Q: The target is a bacterial periplasmic heavy metal sensor: MTFAAVSFAILFLLTTMPPARAQNSYSEFERGLQLSDPQRAQVEDIRNRYINDWQNMRRESARKRMELRELSRDPAANAARIGRVQGELRDLDTARHNSYRQYRSEVSRTLNDRQRQQYNTFCDQERRNRMRERSFGTGRHGR

The starting minibinder is: NKALEIMEEIVKELDKNPELLSEPFNPILAVLIEVLASPDISEEKKEEFMSKLLSFAKTSGQYDALILAMNTS

Predicted starting complex, target first:
């Protein structure tokens, strides 16, 4: 990629950053929820714990993918270990999914009914927006 | 390779103007997901980018956007 093409990509990203629908979405999310100071502190703690757990699981998955690649150089000799590492990767993917559900559940417990409805609407809308952006060039869930 | 170059330029722009990450819809997070999925980028580079992005998200209060990006396709 030439540096001119990279520069155009960066400029395009910067000029498209404030799309009309999504402009201030995250700021509107925080402001519209009107979190109390105790709620905000609790949500921050929940976010930090989730992100740390997510990073640990990502690093572990990366190590196991490297191991799987090495074992795959001799699949006949390593068949049992390959199967075991593949199973561990599936378990990590399940754990990551469960960790996200736990995160959502914990945040929801700090919110009242109105805040919870607003929070769920925001998350569902952002999820749809990201799926709409590009599926041909983006990774899939769990990849 | 392209995703890495784009991310490095985005990080440079964020160092100059951290307020860019506060735009909540920004495509920076979509680029991060592509970087994390790329087999051509070393795990050390992926960790470096993630740490930088987490630092910016912490300062700007954009953790929910990052968490959503980490859990979307």
């Amino acid at each position: 990629m030439t540096f001119a093409a990279v520069s155009f990509a960066i400029l395009f990203l910067l000029t498209t950053m404030p799309p009309a629908r999504a402009q201030n979405s995250y700021s509107e999310f925080e402001r519209g929820l009107q979190l109390s100071d105790p709620q905000r502190a609790q949500v921050e703690d929940i976010r930090n714990r989730y992100i740390n757990d997510w990073q640990n699981m990502r690093r572990e998955s990366a190590r196991k993918r490297m191991e799987l690649r090495e074992l795959s150089r001799d699949p006949a000799a390593n068949a049992a270990r390959i199967g075991r590492v593949q199973g561990e990767l599936r378990d990590l993917d399940t754990a990551r999914h469960n960790s996200y559900r736990q995160y959502r559940s914990e945040v929801s417990r700090t919110l009242n009914d109105r805040q919870r409805q607003q929070y769920n609407t925001f998350c569902d809308q952002e999820r749809r927006n990201r799926m709409r952006e590009r599926s041909f060039g983006t990774g899939r869930h769990g990849r | 390779n392209k995703a890495l170059e784009i991310m490095e330029e985005i990080v440079k722009e964020l160092d100059k103007n951290p307020e860019l990450l506060s735009e909540p819809f920004n495509p920076i997070l979509a680029v991060l997901i592509e970087v994390l999925a790329s087999p051509d980028i070393s795990e050390e580079k992926k960790e470096e980018f993630m740490s930088k992005l987490l630092s910016f998200a912490k300062t700007s209060g954009q953790y929910d956007a990052l968490i959503l990006a980490m859990n979307t396709s």

A: Every structure and binding effect here is a computed estimate, plausible but unmeasured.

Q: The first mutant changes binder Leu20 to Val and Glu23 to Phe. Leu20 rests against target Leu14, while Glu23 grazes target Met17 and Tyr26. Does affinity improve?

A: No, predicted affinity is about steady, so the starting design remains the current lead. The binder shifts, and neither new residue holds a lasting contact. A gained contact between binder Leu36 and target Trp54 may compensate.

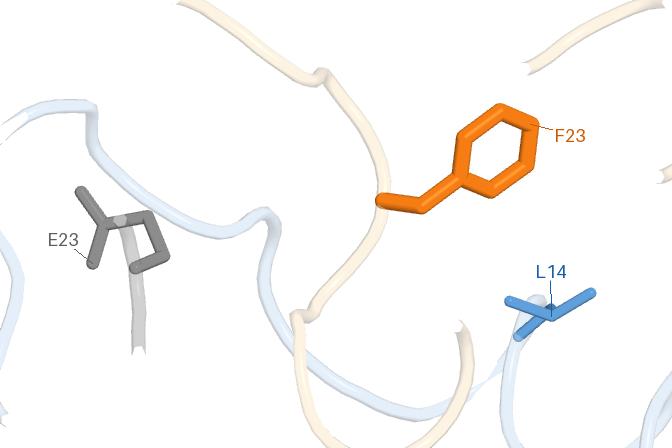
Glu23 to Phe near target Leu14, with the old binder overlaid on the new pose (old side chain gray, new orange, target residues blue). Only one of the repeated predictions is pictured each time, with dashes for its possible hydrogen bonds; a bond that most other predictions lack is treated as absent in the text.

Q: Binder Glu34 has no stable partner, and Glu43 forms a salt bridge with target Arg58. How do Glu34 to Arg and Glu43 to Gly affect binding?

A: It is predicted to become less favorable, with no reliable placement of the binder. Losing the bridge or loosening a helix with glycine could be responsible.

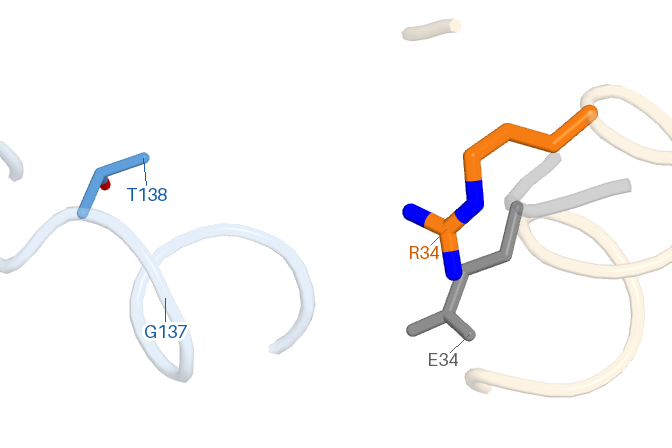
Glu34 to Arg, with target Gly137 and Thr138.

Q: Binder Lys2 holds no steady contact, while Asp64 hydrogen-bonds to target Tyr103 near the like-charged target Glu30. Do Lys2 to Ser and Asp64 to Thr tighten binding?

A: No, modelled binding is about as tight, and the lead stays. In a shifted pose, Ser2 is unengaged, while Thr64 meets target Phe29 and Phe122 and makes a backbone hydrogen bond with Glu30. These gains may offset the lost Tyr103 bond.

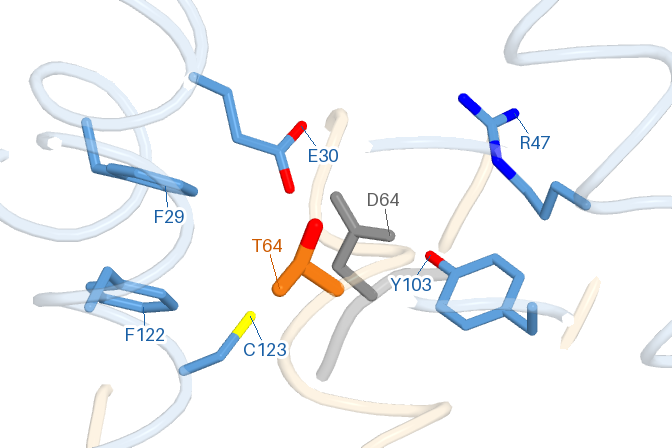
Asp64 to Thr, with target Phe29, Glu30, Tyr103 and Phe122.

Q: Binder Met50 lies against target Trp54, and Leu68 against target Phe122, Cys123 and Glu126. Should the pair Met50 to Arg and Leu68 to Met be avoided?

A: Yes, predicted binding drops sharply, and the pose becomes uncertain. These aromatic patches may prefer the original hydrophobic shapes to a charge or a more flexible chain.

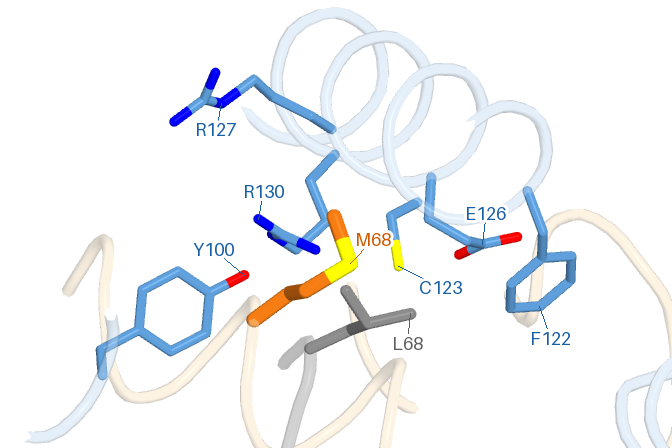
Leu68 to Met, with target Phe122, Cys123 and Glu126.

Q: Binder Glu23 skims target Met17 and Tyr26, and Tyr63 covers target Arg47 and Ile51. Do Glu23 to Lys and Tyr63 to Ile improve affinity?

A: Yes, predicted affinity improves greatly, and this becomes the current lead. Lys23 only brushes the target, and Ile63 keeps the Arg47 contact. The binder resettles, bringing its Leu36 against target Trp54 and Arg58, which may matter more than either new side chain's own contacts.

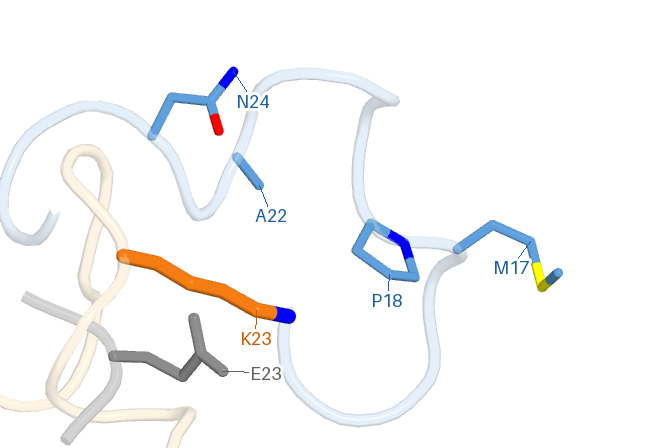
Glu23 to Lys, with target Met17, Pro18, Ala22 and Asn24.

Q: Binder Leu36 now touches target Trp54 and Arg58, and Glu43 pairs with that arginine. What do Leu36 to Trp and Glu43 to Gln do to binding?

A: Its computed favorability goes down. Trp36 keeps both partners and adds target Gln55, while Gln43 lies against target Arg59. The added bulk apparently cannot make up for the lost salt bridge.

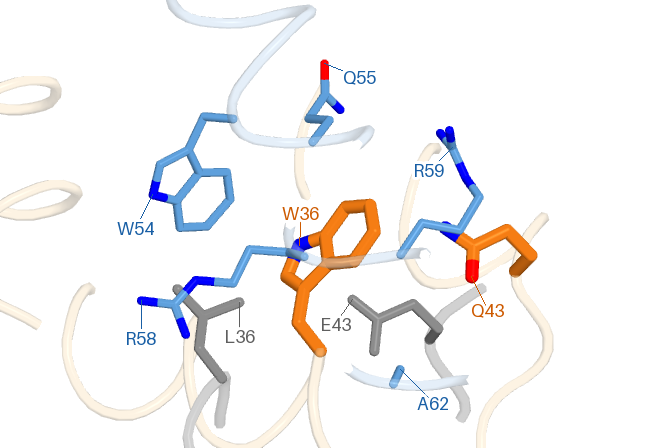
Leu36 to Trp and Glu43 to Gln, with target Trp54, Gln55, Arg58 and Arg59.

Q: Binder Leu36 also has a backbone hydrogen bond with target Arg58, and Ser60 hydrogen-bonds with target Glu30 and Arg47. Does the mutant with Leu36 to Tyr and Ser60 to Ile bind more tightly?

A: No, it is predicted to bind far less tightly, with no dependable pose. Tyrosine may crowd its site, and isoleucine lacks serine's hydrogen-bonding hydroxyl.

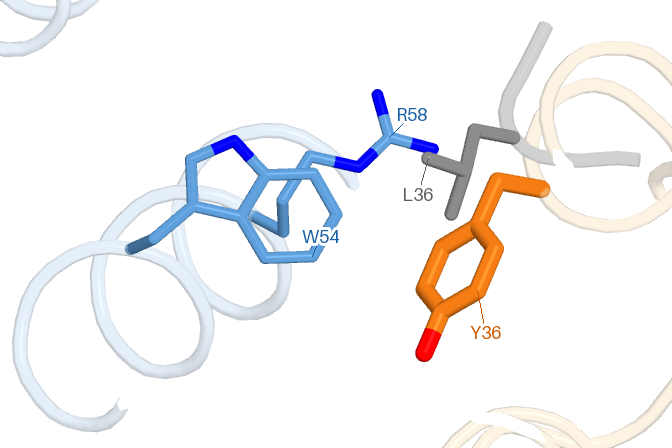
Leu36 to Tyr, with target Trp54 and Arg58.

Q: Binder Ala30 and Glu34 just reach target Glu133 and Gly137, respectively. Is it best to avoid Ala30 to His with Glu34 to Gly?

A: Yes, expected binding drops. His30 meets target Arg130 and Gly34 has no stable partner, but the binder shifts and its Leu36 loses the bond to target Arg58. Glycine may also weaken the helix.

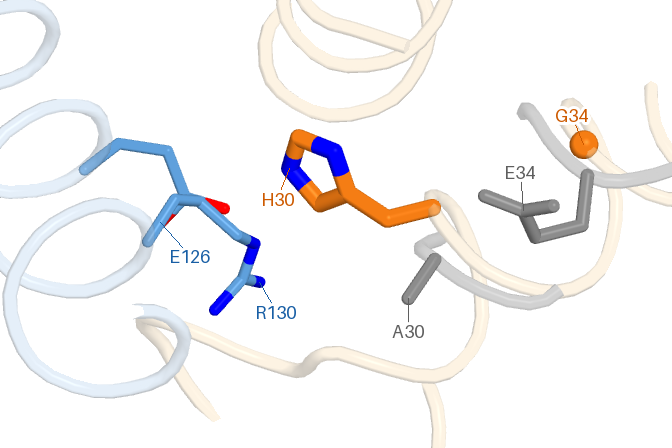
Ala30 to His and Glu34 to Gly near target Glu126 and Arg130, with the old binder overlaid on the new pose.

Q: Binder Ile6 contacts target Phe3 and Ser7, while Lys23 brushes target Pro18, Ala22 and Tyr26. Does affinity rise with Ile6 to Leu and Lys23 to Glu?

A: No, predicted affinity falls steeply. Leu6 disengages, Glu23 grazes target Gln23, and binder Leu36 again loses its bond to target Arg58. These losses may contribute, but hardly explain so large a fall.

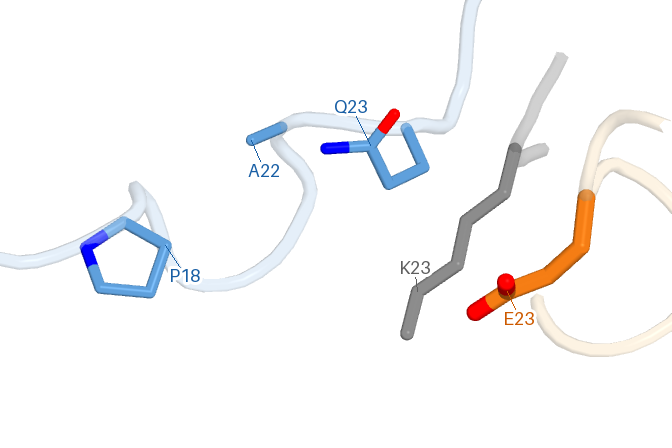
Lys23 to Glu, with target Pro18, Ala22 and Gln23.

Q: Binder Pro24 contacts target Ala22, Ser25 and Arg130. Binder Asp64 now pairs with target Arg47 and hydrogen-bonds to Tyr103 and Tyr119. How does binding respond to Pro24 to Ile and Asp64 to Glu?

A: Its predicted favorability goes up greatly, giving a new current lead. The pose shifts, and Ile24 meets target Leu13. Glu64 keeps those polar partners and adds target Phe29, Phe122 and Cys123, plus a backbone hydrogen bond with Glu30. Its extra methylene plausibly fills the pocket better, though either edit could drive the gain.

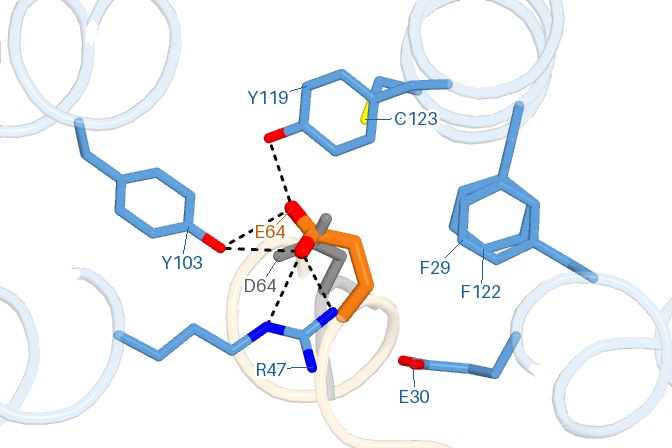
Asp64 to Glu, with target Phe29, Arg47, Tyr103, Tyr119 and Phe122.

Q: Binder Ile63 contacts target Glu30 and Arg47, and Leu68 sits against target Phe122, Cys123 and Glu126. Should Ile63 to Glu with Leu68 to Arg be avoided?

A: Yes, modelled binding drops. Glu63 lands near target Glu44, and Arg68 leaves its patch for target Tyr26, close to Arg130. Like-charge repulsion at both sites and lost packing are likely costs.

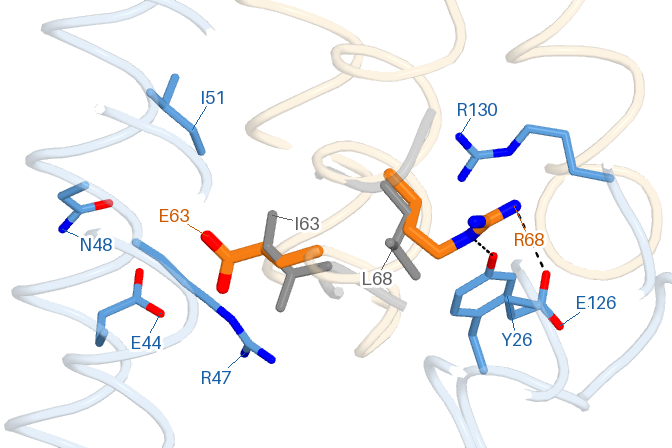
Ile63 to Glu and Leu68 to Arg, with target Tyr26, Glu44, Arg47 and Arg130.

Q: Binder Phe25 leans on target Tyr26, and Ile67 nestles among target Arg47, Tyr50, Ile51 and Tyr103. Do Phe25 to Leu and Ile67 to Gly improve affinity?

A: No, predicted affinity drops sharply, and no trustworthy pose emerges. Glycine probably empties a largely hydrophobic pocket, although losing the Phe25 ring may also hurt.

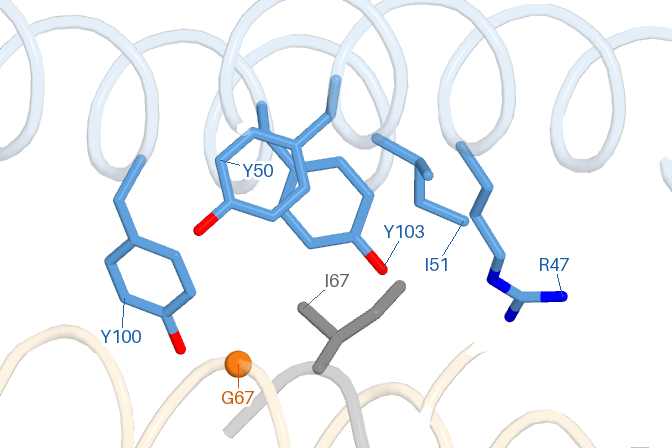
Ile67 to Gly, with target Arg47, Tyr50, Ile51, Tyr100 and Tyr103.

Q: Binder Asn26 touches and hydrogen-bonds to target Tyr26, while Gly61 skims target Tyr26, Ser27 and Glu30. How do Asn26 to Asp and Gly61 to Lys affect binding?

A: Its computed favorability goes far down. Asp26 keeps the hydrogen bond, and Lys61 reaches target Tyr26, Phe29 and Phe122. The binder shifts and its Glu64 loses target Phe29, suggesting that lysine intrudes on that pocket.

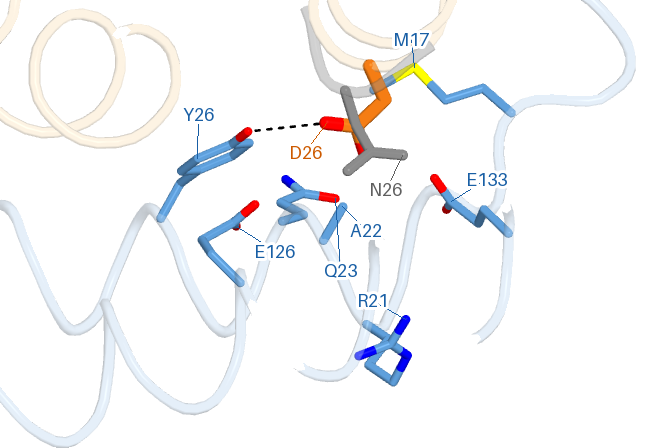
Asn26 to Asp, with target Arg21, Tyr26, Glu126 and Glu133.

Q: Binder Ala69 grazes target Arg130, and Met70 rests on target Trp54 with a backbone hydrogen bond. Is binding tighter with Ala69 to Glu and Met70 to Val?

A: No, it is predicted to be weaker. Glu69 gains salt bridges to target Arg21 and Arg130, but Val70 touches Trp54 without the bond, and contacts with target Tyr26 are lost. Valine's short, branched side chain may suit this helix poorly.

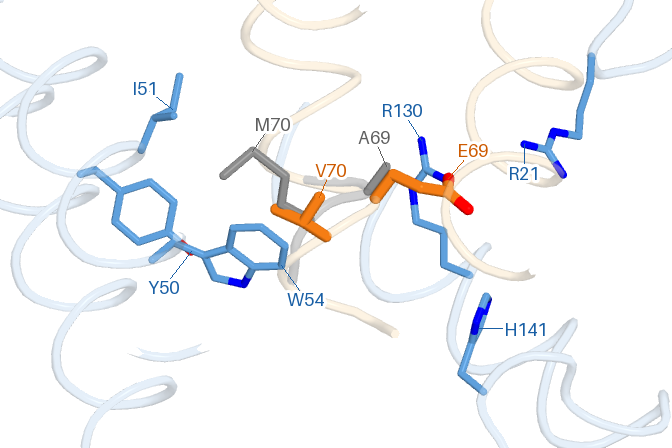
Ala69 to Glu and Met70 to Val, with target Arg21, Trp54 and Arg130.

Q: Binder Ile6 now touches target Phe12, and Ser60 scarcely reaches target Ser27. Should Ile6 to Gln with Ser60 to Thr be avoided?

A: No, the pair boosts predicted binding and gives a new current lead. Gln6 keeps Phe12 and hydrogen-bonds to the side chain and backbone of target Thr16, while Thr60 still only grazes Ser27. The new bonds seem the likelier cause, though neither edit is tested alone.

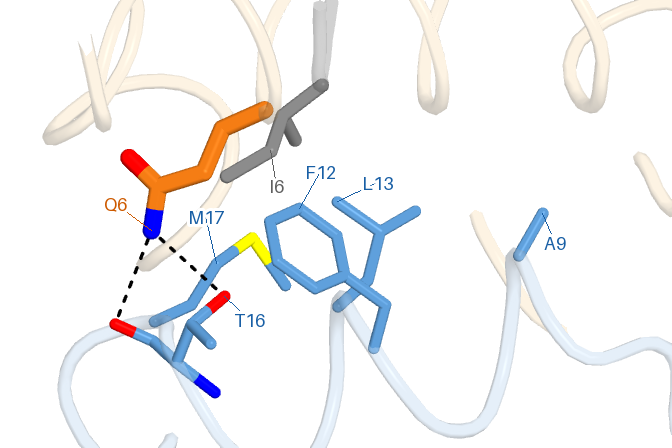
Ile6 to Gln, with target Phe12, Leu13 and Thr16.

Q: Binder Lys23 and Ile63 make backbone hydrogen bonds with target Asn24 and Glu30, respectively, and Ile63 touches target Arg47. Do Lys23 to Glu and Ile63 to Gln improve affinity?

A: No, predicted affinity is about steady, so the lead stays. Glu23 only brushes target Ala20 and Asn24, while Gln63 keeps its contacts and adds a hydrogen bond to Arg47. Loss and gain may cancel.

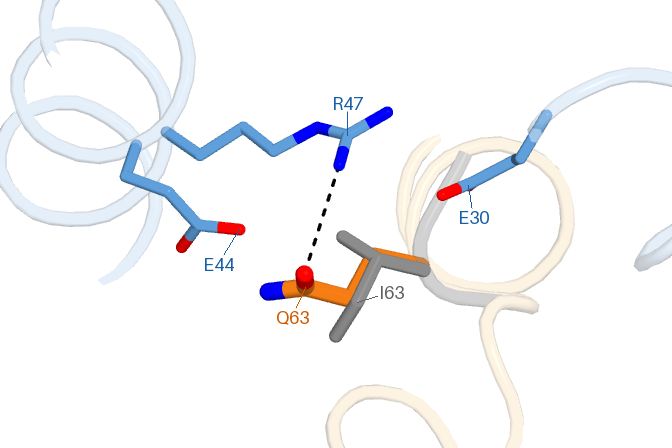
Ile63 to Gln, with target Glu30, Glu44 and Arg47.

Q: Which design is best overall?

A: The one carrying Ile6 to Gln, Glu23 to Lys, Pro24 to Ile, Ser60 to Thr, Tyr63 to Ile and Asp64 to Glu. It has a confidently modelled interface and is predicted to bind far better than the start: NKALEQMEEIVKELDKNPELLSKIFNPILAVLIEVLASPDISEEKKEEFMSKLLSFAKTTGQIEALILAMNTS

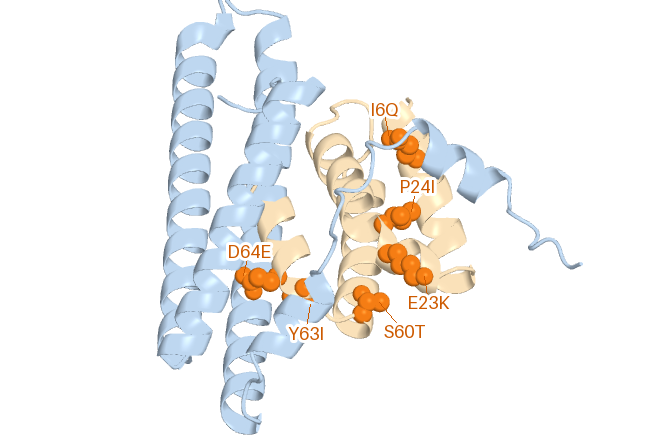
The final complex, with the target pale blue, the binder pale orange and side chains that differ from the start as orange spheres.

Q: What does this target want from a binder?

A: Because the edits come in pairs, individual preferences are inferred. The predictions favor an anchor in the binder's fourth helix: a long acidic Glu64 reaching target Arg47, Tyr103 and Tyr119, with hydrophobic Ile67, Leu68 and Met70 against target Tyr50, Phe122 and Trp54, respectively.

They also favor medium-sized hydrophobic residues at binder positions 36 and 50 around target Trp54, an acid at 43 for target Arg58, and a hydrogen-bonding Gln6 for target Thr16. Binder positions 23 and 63 appear more tolerant, depending on context.

They disfavor new glycines in the binder's helices, aromatic bulk at 36, a long side chain at 61, and charges that replace hydrophobic packing or face like charges at 63 and 68. Added salt bridges do not ensure better predicted binding when existing contacts are lost.